# A nanobody on the helices of a pterin synthase

The starting design was a 120-residue nanobody, modelled against a mostly helical surface of 6-carboxy-5,6,7,8-tetrahydropterin synthase from Planctomycetota. Every structure and binding outcome here came from computation rather than experiment.

Target sequence: MFTITVQSTFSAAHALSIAGQKETLHGHDFVTTVEIQGDRLDQDGLVCDFHTAKAALEAILDEFNNSNLNEIGPFNQPAGGINPTAENIAKYIYSEMHSRLDAALEPHAKVTAVSVTESPGCATTYRP

Starting nanobody: QVQLQESGGGLVQPGGSLRLSCAASGFTFSSHKMYWVRQAPEKGLEWVSTIHPVIGWTYYKDSVKGRFTVSRDNAKNTLYLQMNSLKPEDAAQYYCATELYTLVGSREYRGQGTQVTVSS

Co-folded model of the target and the binder:
């Protein structure tokens, strides 16, 4: 089994609602890592082309970059919307990567994890 | 080829319920977000609800939140919209839709729609 990873960074602000109290808006440089796994290689000897995987990730992150996450989808629902925590950011990025890479990866490989590092030593990993 | 076919529309009294279905084929249904839009006479298309693949998050237009429930059955390649406490303002042609990614961008696909009529 082979695992490949692609990584990119986006800068964004968020204000979390915790116990009914909204934090002051603050920013982070989020580091995002996507794992893709396959037991078999394609005819070029690859699980997935790194440029294809990284371009998909960067397209997703460009929507978040230089933004207030609370004001953009999927986090911009009226009252009681989804909190833009590292956990929910990781889940969303997984869902988007899965959709974008479906044709390139099926049936021999799949996206297996997304990790979001909010600050050094503070990361969340989503595994479906 | 991508096909989306809605069913389950009909005539209902205010306060009544309907369940819409959308049969999907020609793409990997479980990998793509699905959504409902509607169009009343003399109005443009209005987004109603979205359900994300895998993670299962659901979103609703404010005016239907709490009354409508979107769901999906990946084994049957079917999208649903349960509509409760229907109001005259909900009367419209309802469409299911999806957005599929290509090498150069994305493309929206939408079905033929099913009519929902609410009469007093």

Residues are numbered sequentially along each chain, without an antibody numbering scheme. CDR2 supplied most of the contacts: its His52, Val54, Ile55 and Trp57 lay along the target helix bearing Lys91, Tyr92 and Ser95, while its Tyr59 rested on a neighboring target loop. In CDR1, Ser31 hydrogen-bonded to target His98, Ser99 and Asp102. In CDR3, Tyr101 leaned on target Arg100.

Each mutant was built from and compared with the best design so far, called the template.

## CDR2 along the helix

With H52Y and P53Y, the binder was predicted to bind less tightly. Binder His52 had rested against target Tyr92, and Pro53 had made a backbone hydrogen bond to target Ser95. The mutant could not be placed reliably, so crowding by the tyrosines was only a possible explanation.

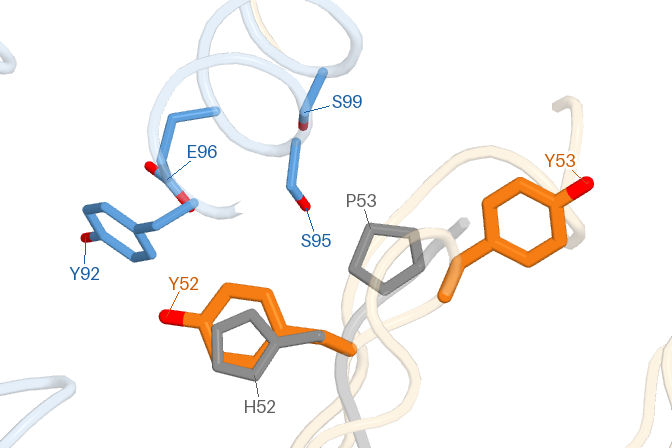
H52Y and P53Y near target Tyr92 and Ser95, with old side chains gray, new ones orange and target residues blue. These views use one predicted model apiece and draw its polar contacts as dashes; only those that persist from model to model count as bonds in the text.

Versus the template, T28E with V54L bound about equally well in the model, and neither was kept. Binder residue 28 still only grazed target Asp102, and Leu54 met target Tyr94 and His98 as valine had.

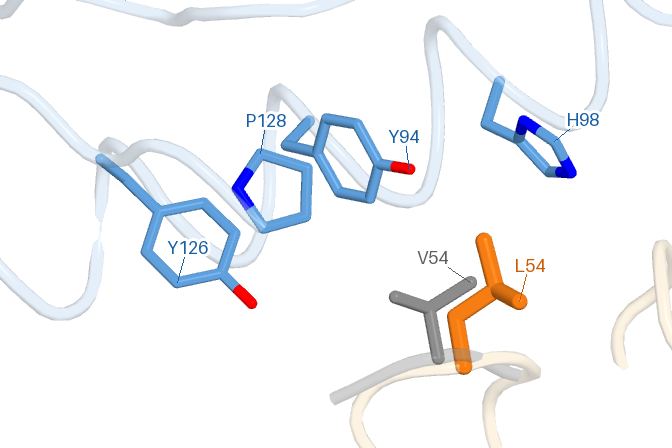
V54L beside target Tyr94 and His98.

P53G was a predicted improvement and became the template. Glycine gave up proline's backbone bond to target Ser95, but binder His52 now hydrogen-bonded to that serine and Val54 settled against it. Replacing rigid proline with flexible glycine may have let its neighbors fit the helix better.

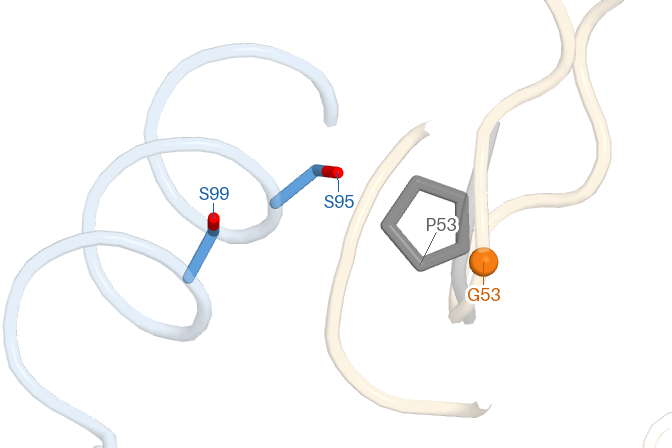
P53G near target Ser95 and Ser99.

The computed effect of H32N with H52V was favorable, and both were carried forward. Binder Asn32 lost histidine's hydrogen bonds to target Ser99 and Asp102. Val52 kept the contact with target Tyr92, while the backbone of binder Val54 took over the bond to target Ser95. A compact nonpolar residue may have seated CDR2 better, though this mutant could not separate the substitutions.

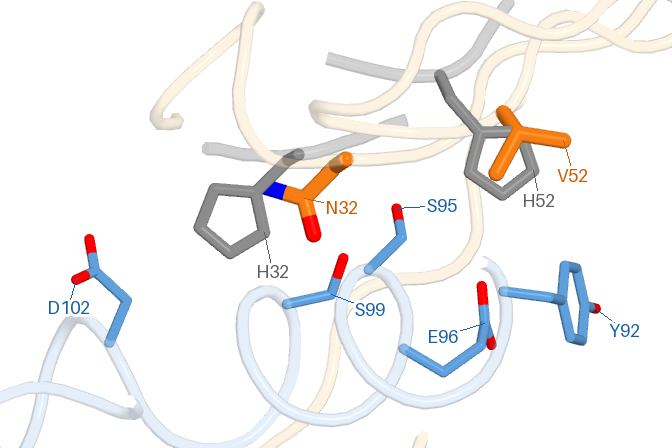
H52V and H32N with target Tyr92, Ser95, Ser99 and Asp102.

With V52H and G53P, predicted binding was far weaker. The restored starting residues touched the same target residues as those they replaced, but binder Val54 lost both its backbone bond and its packing with target Ser95. This suggested that positions 52 and 53 acted through the loop's shape.

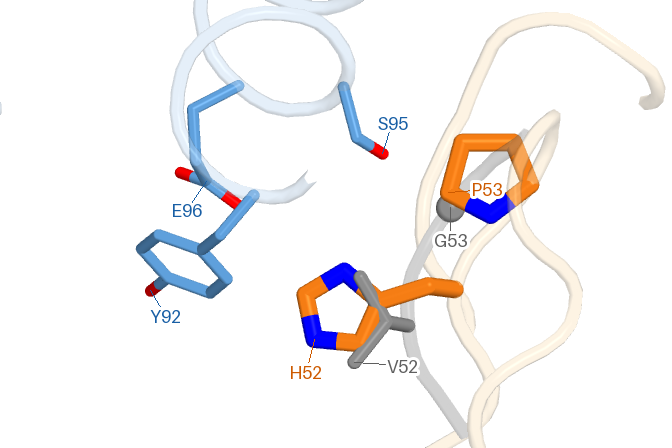
V52H and G53P near target Tyr92 and Ser95.

Against the template, G53D with Y59F was predicted to bind far worse. Binder Asp53 found no stable partner, and Phe59, lacking tyrosine's hydroxyl, traded target Gly73 for Ile82. Binder Val52 left target Tyr92 and Val54 again lost its backbone bond, consistent with an unseated loop.

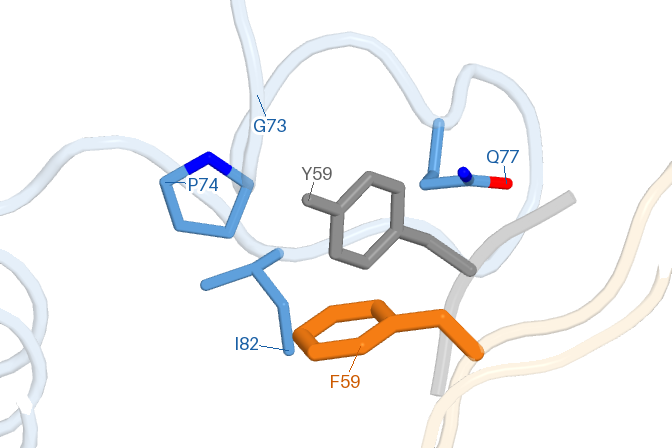
Y59F among target Gly73, Pro74, Gln77 and Ile82.

## CDR3 and the surface around target Arg100

Y101W with L103G was a large predicted improvement and gave the next template. Binder Tyr101 had touched target Ser99 and hydrogen-bonded to Arg100. Tryptophan stayed against that arginine and also covered target Ala55, Ala56 and Ala59, whose small methyl groups plausibly made a good bed for a broad ring. Binder Leu103 had only brushed target Thr52, and glycine made no lasting contact. The contacts pointed toward tryptophan, but its share of the gain was not isolated.

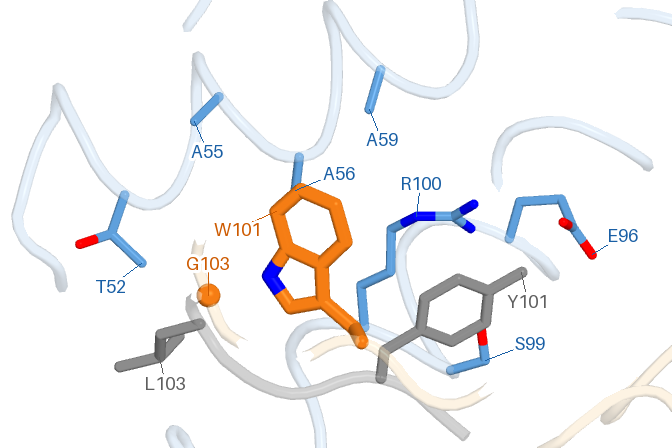
Y101W and L103G with target Thr52, Ala55, Ala56, Ala59 and Arg100.

## The center and rim of the interface

The modelled effect of K33N with W57I was strongly detrimental. Binder Lys33 had formed a salt bridge with target Glu96, and Trp57 had spanned the target's loop and helix, from Pro74 and Ile82 to Asn88, Lys91 and Tyr92. No dependable pose emerged, but asparagine lacks the charge and isoleucine the breadth for those roles.

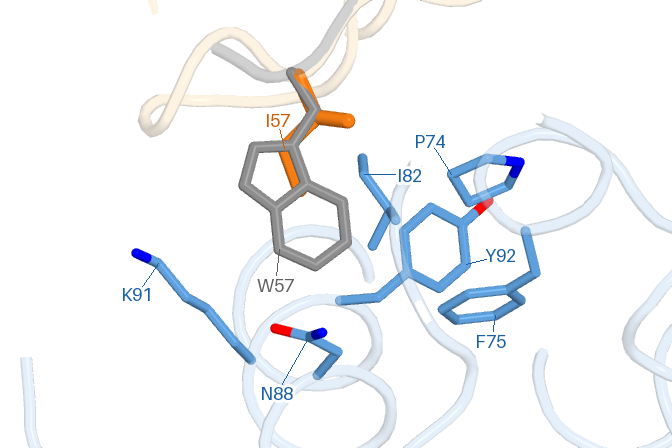
W57I, laid onto the earlier design's pose, among target Pro74, Ile82, Asn88, Lys91 and Tyr92.

With V54F and W101Y, the binder was expected to bind much less tightly. Binder Phe54 kept valine's contacts and added target Pro128. Tyr101 hydrogen-bonded to target Arg100 but left the alanines uncovered, which seemed the likelier cost.

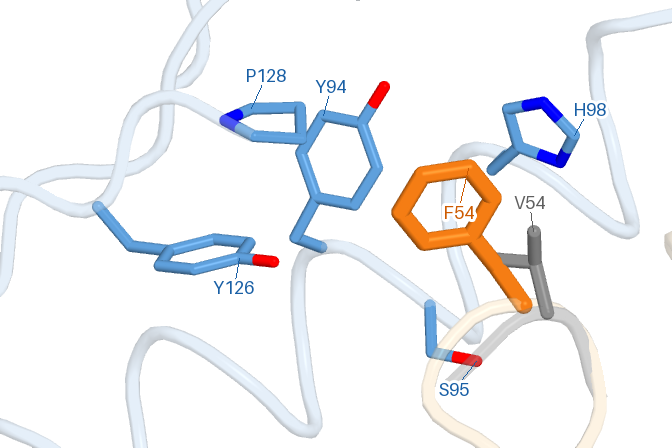
V54F near target Tyr94, His98 and Pro128.

Compared with the template, S31K with Y59P bound far worse in the model. Where serine had made only glancing contact, binder Lys31 formed salt bridges with target Asp102 and Glu106. Pro59, however, lost target Gly73 and Pro74 while picking up Ile82. Proline may have strained the backbone, and salt bridges near solvent often repay little.

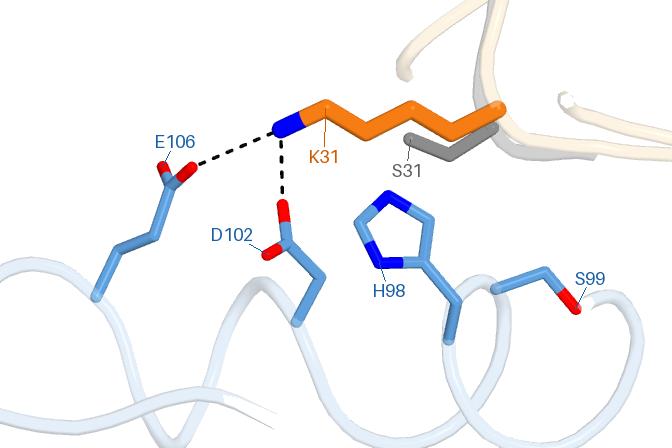
S31K near target His98, Asp102 and Glu106.

G53A was a predicted setback. Binder Ala53 gained a backbone bond to target Ser95, but Val54 lost its own, along with its packing against target Tyr94 and Ser95. A single added methyl group apparently sufficed to shift the loop.

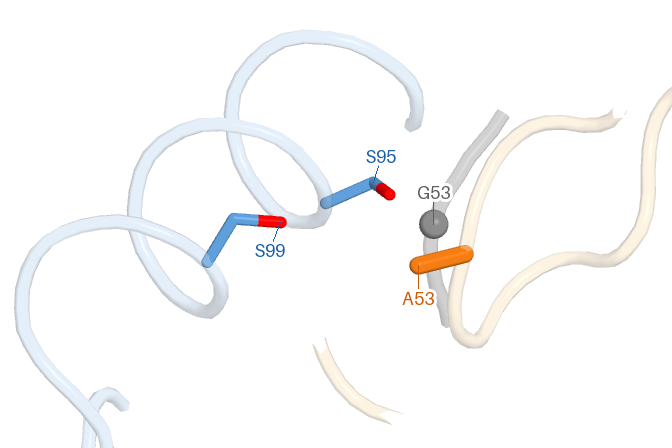
G53A beside target Ser95 and Ser99.

The computed effect of V54L with I55Y was detrimental. Binder Leu54 retained valine's contacts. Tyr55 kept isoleucine's, reached target Tyr126 and hydrogen-bonded to the backbone of target Lys91. These contacts did not explain the decline.

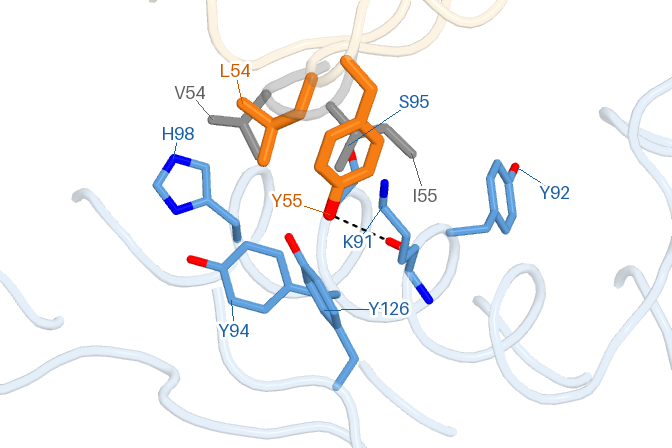
I55Y and V54L with target Lys91, Tyr94, His98 and Tyr126.

## Binder position 101 and the neighboring loops

With T58I and W101E, predicted binding fell sharply, and the mutant had no trustworthy pose. Binder Thr58 had made no persistent target contact. Glutamate at 101 would have replaced the ring covering the target's alanines with a charge, probably a poor match despite target Arg100 nearby.

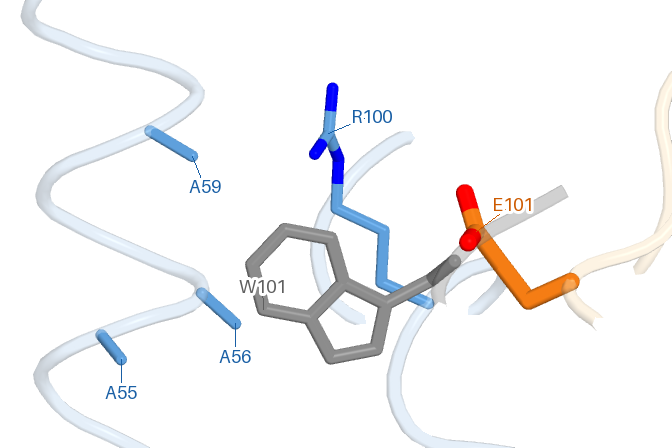
W101E with target Ala55, Ala56, Ala59 and Arg100.

Versus the template, V54D with W101F was computed to bind far worse. Binder Asp54 hydrogen-bonded to target His98 but put a charge against target Tyr94. Phe101 reached target Arg100 and missed the alanines. Either change could have been costly.

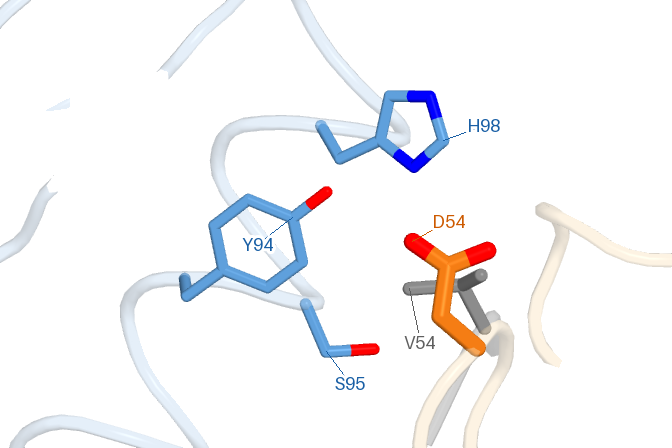
V54D beside target Tyr94, Ser95 and His98.

N32H was predicted to be a wash, so asparagine stayed. Binder His32 hydrogen-bonded to target Ser99, which asparagine had scarcely touched, to no evident benefit. This hinted that H52V had mattered more than H32N in their earlier pairing.

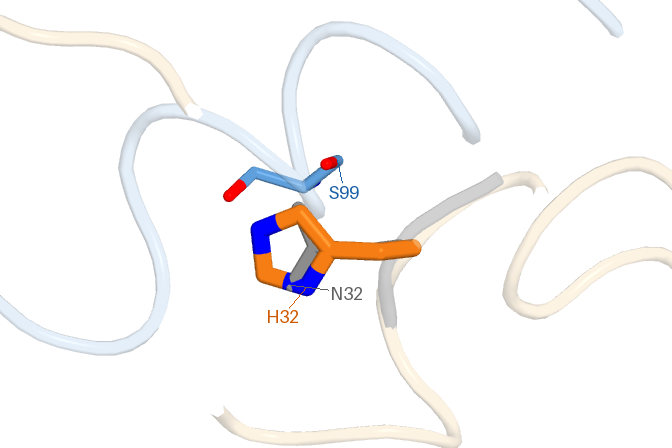
N32H next to target Ser99.

The modelled effect of T58I with W101K was severely detrimental. Binder Ile58 stayed off the target. Lys101 formed a salt bridge with target Glu96, but it abandoned the alanines and brought its positive charge close to target Arg100, which probably outweighed the new pairing.

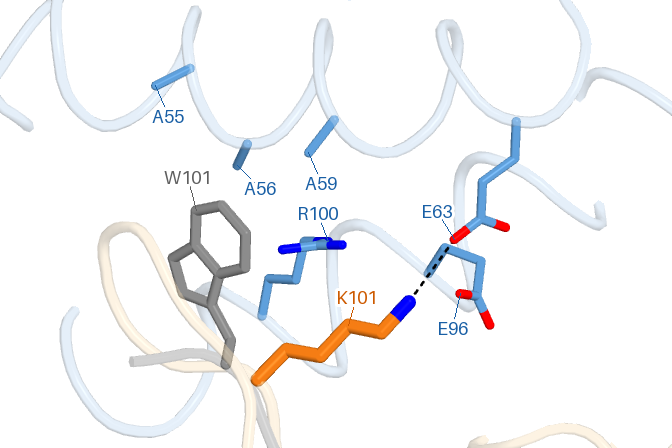
W101K with target Ala55, Ala56, Ala59, Glu96 and Arg100.

With S31M and K33Q, the binder was expected to hold the target far less tightly. Binder Met31 lay against target His98 and Asp102, while neutral Gln33 lost the salt bridge to target Glu96. Both mutants lacking Lys33 fared badly, suggesting that its charge mattered, although each carried another substitution.

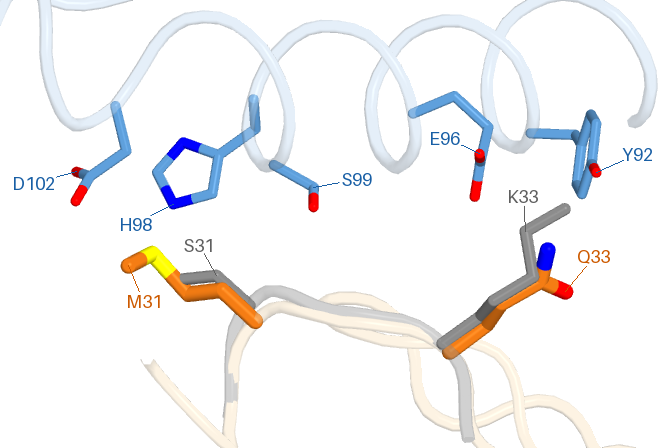
S31M and K33Q near target Glu96, His98 and Asp102.

Relative to the template, S31Y with W101Y was predicted to bind far worse. Binder Tyr31 touched target His98 and Asp102 and hydrogen-bonded to Glu106, while Tyr101 kept only target Arg100. The added CDR1 contacts apparently could not make up for leaving the alanines bare.

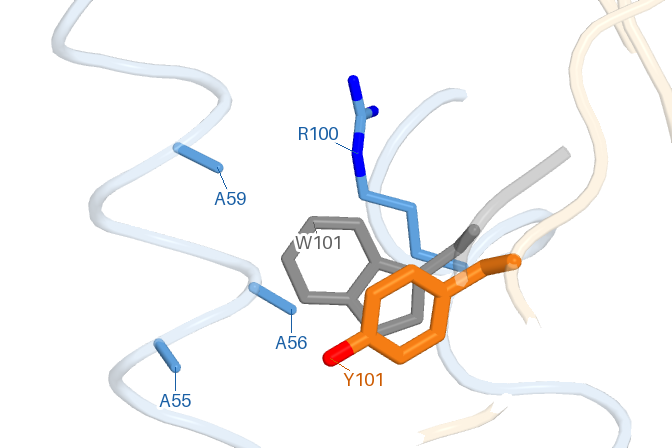
W101Y with target Ala55, Ala56, Ala59 and Arg100.

## The whole interface

The best design carried H32N, H52V, P53G, Y101W and L103G. It had a confidently modelled interface and was predicted to bind far better than the start.

Final nanobody: QVQLQESGGGLVQPGGSLRLSCAASGFTFSSNKMYWVRQAPEKGLEWVSTIVGVIGWTYYKDSVKGRFTVSRDNAKNTLYLQMNSLKPEDAAQYYCATELWTGVGSREYRGQGTQVTVSS

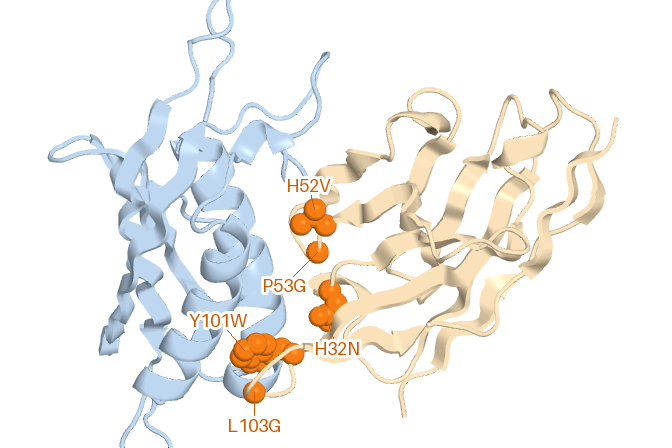
The final complex, with the target pale blue, the binder pale orange and side chains that differ from the start as orange spheres.

The predictions favored a binder with tryptophan at 101, covering target Ala55, Ala56 and Ala59 beside Arg100. Every mutant that replaced it with a smaller ring or a charge fared far worse, though always alongside another substitution. In CDR2 they favored glycine at 53, the best isolated preference, amid modest nonpolar side chains at 52, 54 and 55, with the Val54 backbone bonded to target Ser95. Paired substitutions also supported keeping binder Trp57 and Tyr59 against the loop around target Pro74, and a positive Lys33 opposite target Glu96.

The predictions argued against a side chain at binder position 53 and showed no benefit from extra bulk at 54 or 55. Nor did they reward new polar contacts from binder positions 31 and 32, especially when these came with the loss of aromatic packing elsewhere.